User: The target is an NAD-binding protein from Streptomyces, or possibly one domain of it. Where does this 69-residue minibinder sit on it?

Target: MRPCSARWAGPRSGWGPAGDGTKTKLVLNSWLVNLVEATAETLPFAGHLGLDPASIVELLRSTPLGGPHAVHKATTMLAGNFTPAFALKHALKDAELAVQAAHSSGTRLALTEALLPRWRQTALLHAGNDLSAVYITA

Starting binder: SDSDEILFNAYEQALNYDEDDDARDALRAALEEVREDPHIPGSDLRAFRRFLRAVGGDNPAVRAYLRDD

Predicted complex (target, then binder):
Amino acid sequence: MRPCSARWAGPRSGWGPAGDGTKTKLVLNSWLVNLVEATAETLPFAGHLGLDPASIVELLRSTPLGGPHAVHKATTMLAGNFTPAFALKHALKDAELAVQAAHSSGTRLALTEALLPRWRQTALLHAGNDLSAVYITA
Amino acid sequence: SDSDEILFNAYEQALNYDEDDDARDALRAALEEVREDPHIPGSDLRAFRRFLRAVGGDNPAVRAYLRDD
């Protein structure tokens, strides 16, 4: 392939070609939103099965299956604290950009694509809340 | 803890894809909170610096933080 087709500049206008840092952000943003969505939907699932969601958070905290960021978000979700650290409007925009970048590069982010409709719905009322506010509609 | 939350917030702000003036100001403020917190373990600060080198690229707030630390 001739290099002229390799000048993907990323979604942001006014900047030169996308560097490795910008691509790393898109990759990690897709990981972040998938992790937050997995956390958000697991807690009410536990409740629907008759389990205590707080007990699930403790298992995530005390075993290799979880991580400190996931436990933190799960804790704030159960507390109903959606003071923004990273606003849902920004996380949603970044997830959309990651999906677009994946398609342009010849692959798909199936999990990230799947979360978008509900995250868009949540953003209608909670765009300025923390991205963990997707828990509200989970 | 407060120190964990400060660090998590800084990680998330550094991942914000937008680098307009408002996003840069928010990142600068988050980085200042990390710098001023005396309780963040050194190993956590080293990991955070490695992360910023990986994602921060040409962001002026990240470059300033990395030079001053």

Model: In the model, the binder's first helix runs from target P68, H69, H72 and K73, past A85 and F86, to K25, L28 and N29. The following loop reaches the target helix bearing H90, K93 and D94. All structures and outcomes here are computed, with no experimental confirmation. Each step mutates the incumbent, the best design so far.

User: Is L15V+D18N predicted to bind less well than the starting design?

Model: Yes, less well. Binder L15 rests against target K25 and L28, while binder D18 forms a salt bridge with target K93. Valine shortens the reach and asparagine removes the charge, but the variant cannot be placed reliably, and either could be responsible.

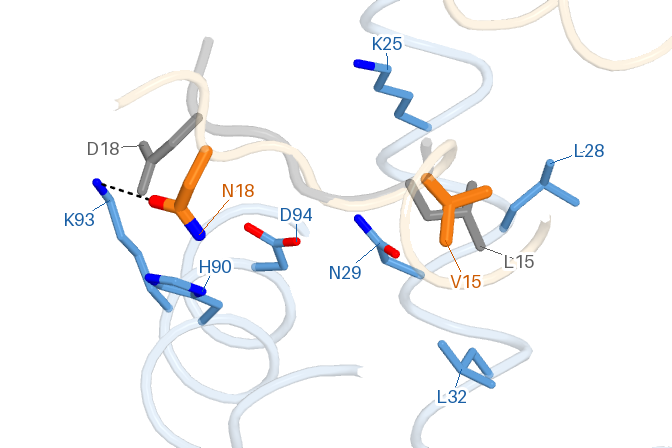
L15V+D18N, with old side chains gray, new ones orange, and target residues, including K25, L28 and K93, blue. These views use one predicted model apiece and draw its polar contacts as dashes; only those that persist from model to model count as bonds in the text.

User: Would L15A alone be expected to bind better or worse?

Model: Worse. Its placement is also uncertain, but alanine's methyl group probably cannot cover target L28 and the hydrocarbon stem of K25 as leucine does.

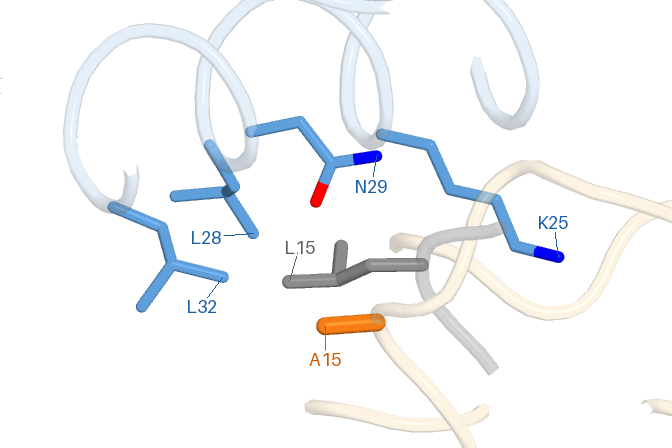
L15A beside target K25, L28, N29 and L32.

User: Does E5T damage the interface?

Model: No, predicted binding benefits, and this becomes the incumbent. Both side chains lie against target H72 from early in the first helix, and binder A14 loses a backbone hydrogen bond to target K25. The contacts do not explain the gain.

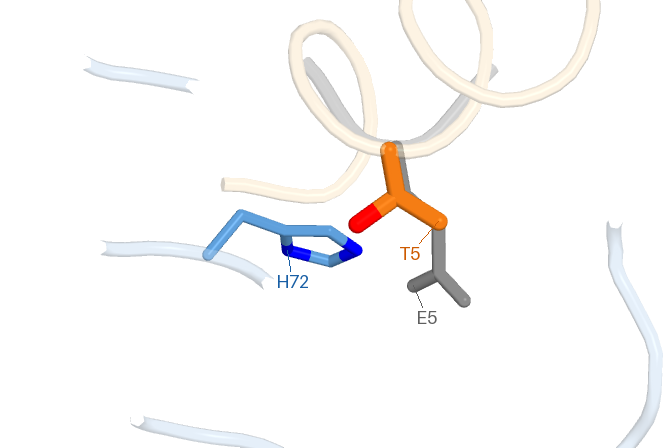
E5T beside target H72.

User: Is T5L+G57W predicted to strengthen or weaken binding?

Model: To weaken it. Leucine still meets target H72, and tryptophan reaches from a binder loop to target G21. However, binder N9 leaves target A85, binder Y17 leaves target L26, and binder D18 loses its salt bridge, which may outweigh the added contact.

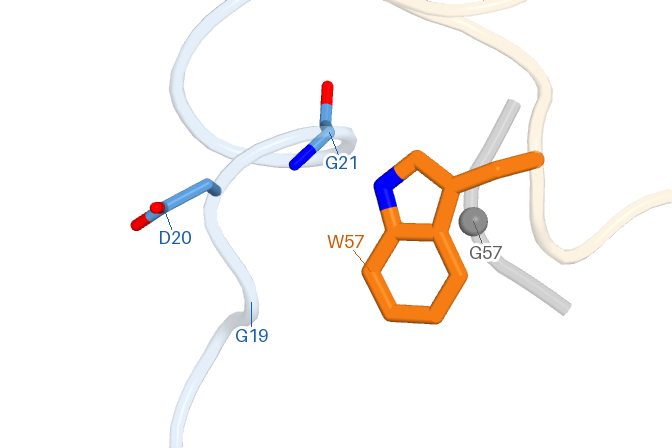
G57W near target G19, D20 and G21.

User: Is Q13R+L15K+L66F an improvement or a regression?

Model: A large predicted regression, with no dependable structure. Lysine brings charge to a position that faces hydrophobic target L28, making it a plausible culprit, though the three mutations are not separated.

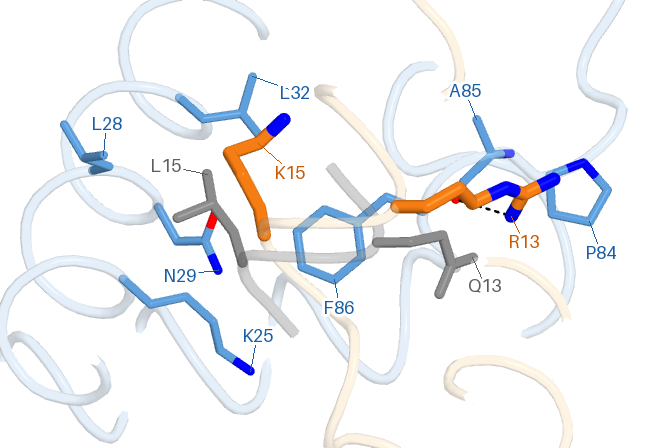
Q13R+L15K near target L28, N29, P84 and A85.

User: Is F8M+E12D+Q13R expected to bind less well than the incumbent?

Model: No, better, and all three first-helix mutations carry forward. Flexible methionine keeps phenylalanine's contacts with target P68, H69 and H72. Aspartate retains the hydrogen bond to target H69 and the salt bridge to K73, while now nestling against H69 and A85. Arginine hydrogen-bonds to the target backbone at both P84 and A85, where glutamine reaches only A85. Any of these may contribute.

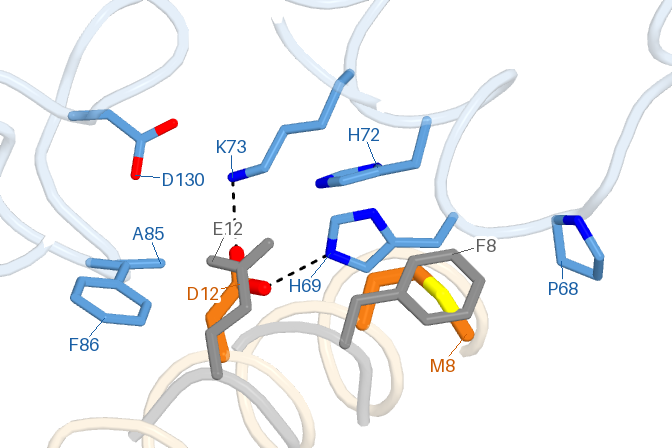
F8M+E12D among target P68, H69, H72, K73 and F86.

User: Would L52M+L66F bind better or worse?

Model: Neither; the prediction is about the same, so the incumbent stays. Binder L52, in the third helix, only grazes target W15, and neither methionine there nor phenylalanine in the fourth helix finds a lasting partner.

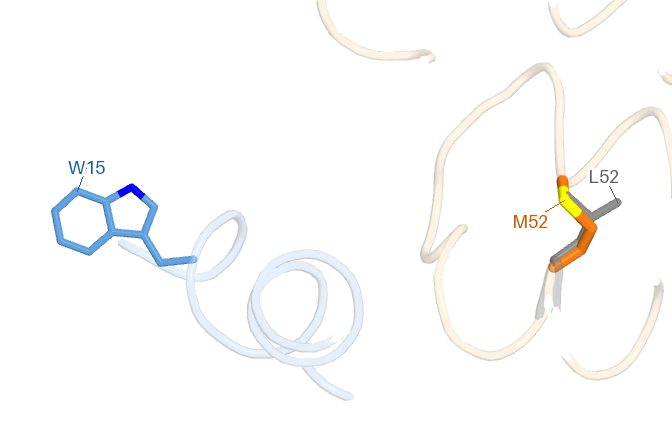
L52M near target W15.

User: Can you tell me whether R13Y+R53H harms the interface?

Model: Predicted binding likely holds, though the pair is not kept. Tyrosine hydrogen-bonds to the backbone of target P84 and still touches A85, but loses the bond there. Histidine, in the third helix, settles against target W15. The mutations may be neutral or may offset each other.

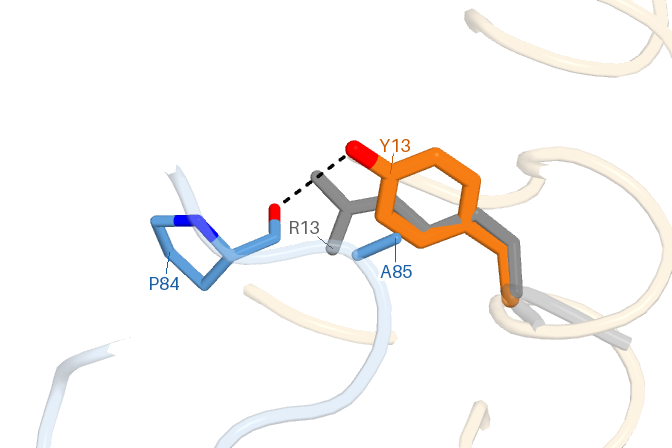
R13Y beside target P84 and A85.

User: Does L15A+E19P+L52V strengthen or weaken binding?

Model: It is predicted to weaken it. Alanine keeps the backbone hydrogen bond to target N29 but gives up leucine's packing against L28, N29 and F86. Proline, in the binder loop, loses glutamate's contact with target H90 and salt bridge to K93. Valine has no stable partner, but little is lost there.

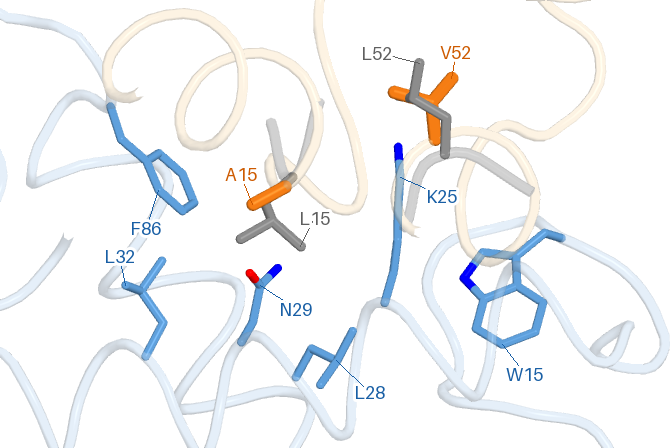
L15A+L52V with target W15, L28, N29 and F86.

User: Is A14M+R53F an advance or a setback?

Model: Neither; it is modelled on par, and the incumbent remains. Methionine only brushes target K25, as alanine does. Phenylalanine lies against target W15 and the binder shifts, so extra contact need not bring a net gain.

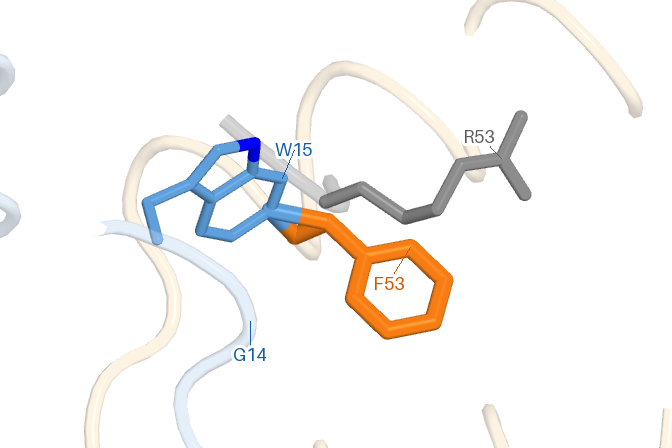
R53F near target G14 and W15.

User: Does D12I+E19I+V55N bind less well than the incumbent?

Model: Yes, far less well in the prediction, which yields no trustworthy arrangement. The isoleucines cannot form the salt bridges to target K73 and K93, and asparagine replaces a third-helix valine that leans on target K25. The cost cannot be assigned to one mutation.

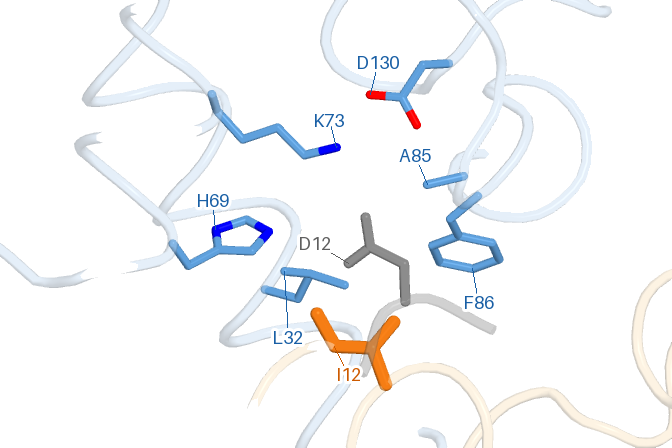
D12I among target H69, K73, F86 and D130.

User: Would N16A+E19H bind better or worse?

Model: Better, as computed, making it the new incumbent. Binder E19 pairs with target K93 but sits near the like charge of D94. Histidine instead hydrogen-bonds to target D94 and the backbone of H90, fitting against both and K93. Alanine keeps touching target F86 but leaves H90, which gains a hydrogen bond from binder D20. Relieved repulsion and extra room could both help.

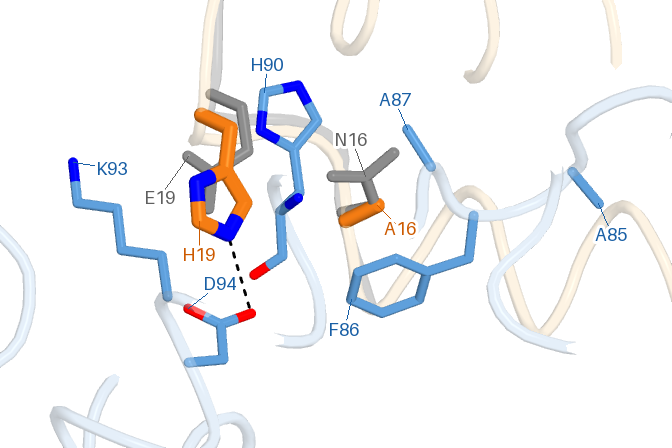
N16A+E19H beside target F86, H90, K93 and D94.

User: Does M8Y+H19Q damage the interface?

Model: Yes, predicted binding suffers greatly. Tyrosine loses methionine's contact with target H69. Glutamine keeps a hydrogen bond to target D94 but loses the one to H90's backbone, along with packing against K93 and D94. Binder L15 also slips off target K25 and L28, suggesting a wider disturbance.

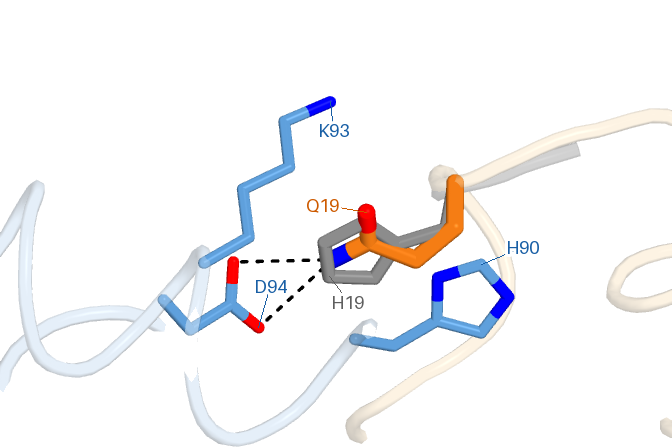
H19Q beside target H90, K93 and D94.

User: Is T5Y+R13V+H19S predicted to strengthen or weaken binding?

Model: To weaken it sharply. Tyrosine still meets target H72, but valine's side chain cannot hydrogen-bond to the backbone of target P84 and A85, and serine holds none of histidine's contacts. Losing two polar anchors together probably matters.

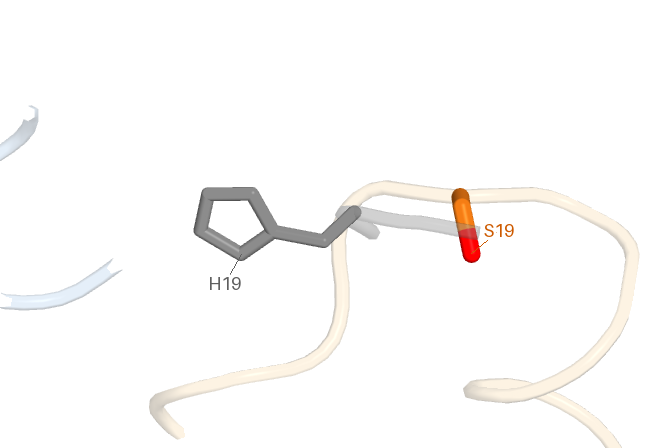
H19S, with the old binder laid onto the new pose and no target residue close enough to draw.

User: Is T5L alone an improvement or a regression?

Model: A predicted regression. Contact with target H72 persists, but binder N9 leaves target A85, just as with T5L+G57W. The larger side chain may nudge the helix out of position.

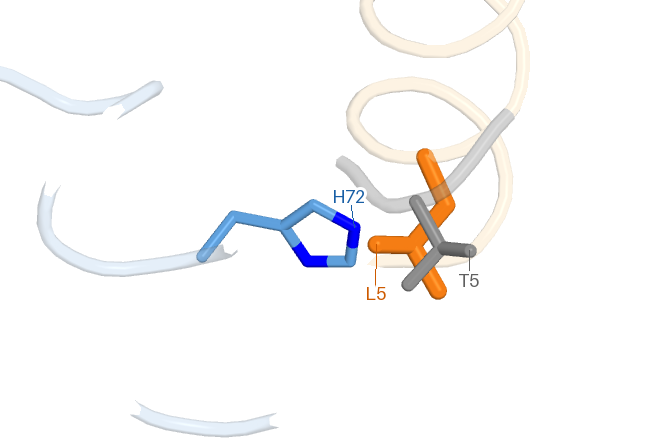
T5L beside target H72.

User: Is L15E expected to bind less well than the incumbent?

Model: Yes, less well. Glutamate touches target N29, L32 and F86 and adds a backbone hydrogen bond to K25, but loses leucine's packing against K25 and L28. Binder H19 also loses its bond to target H90. This patch seems to prefer a nonpolar side chain despite the nearby lysine.

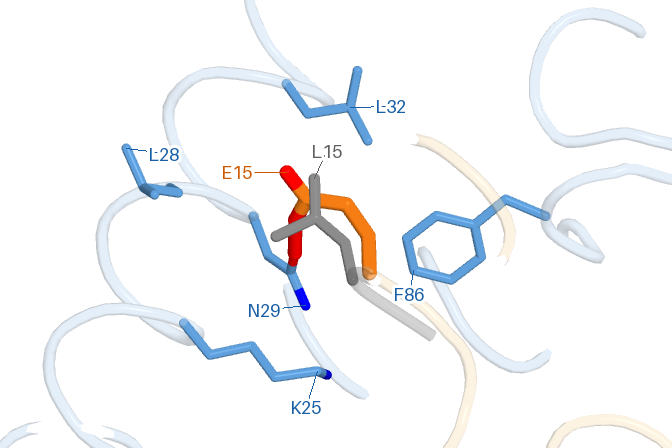
L15E among target K25, L28, N29, L32 and F86.

User: Would A16Y bind better or worse?

Model: Far worse, by prediction. Tyrosine adds contacts with target A85 and H90, including a hydrogen bond to A85's backbone. Yet binder H19 and D20 both lose their hydrogen bonds to target H90, and binder L15 stops packing against target N29. The ring probably crowds its neighbours.

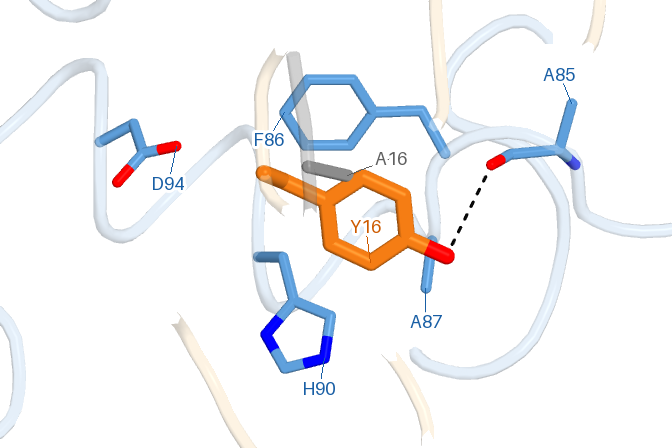
A16Y beside target A85, F86 and H90.

User: Which design comes out best overall?

Model: The one carrying E5T+F8M+E12D+Q13R+N16A+E19H. It is predicted to bind far better than the start, with a confidently modelled interface.

Final binder: SDSDTILMNAYDRALAYDHDDDARDALRAALEEVREDPHIPGSDLRAFRRFLRAVGGDNPAVRAYLRDD

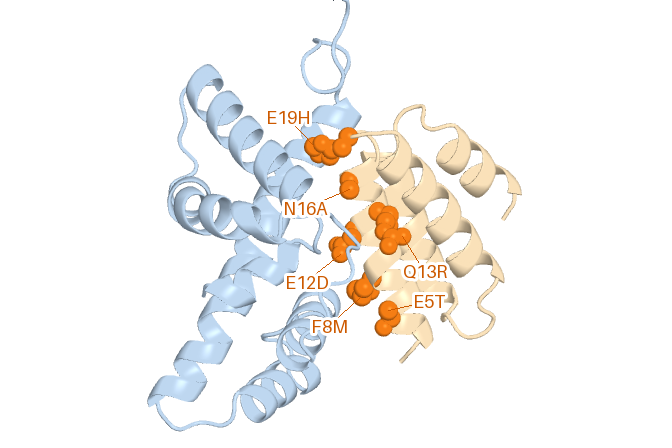
The whole final complex, with the target pale blue, the binder pale orange and side chains that differ from the start as orange spheres.

User: What does this target want from a binder?

Model: The predictions favor an interface carried by the binder's first helix and following loop. Single mutations support compact threonine at 5 against target H72, leucine at 15 against target K25, L28 and F86, and alanine over tyrosine at 16.

Combined mutations give less direct support for methionine at 8 against target P68, H69 and H72, an acidic residue at 12 for target H69 and K73, a long hydrogen-bond donor at 13 for the target's P84 and A85 backbone, and histidine at 19 for target H90 and D94. Binder F51 and V55 add packing against target L28 and K25, whereas the changes at binder 14, 52, 53 and 66 show no benefit.

The predictions argue against shrinking or charging binder position 15, placing leucine at 5 or a bulky ring at 16, and stripping the polar contacts from 12, 13 and 19.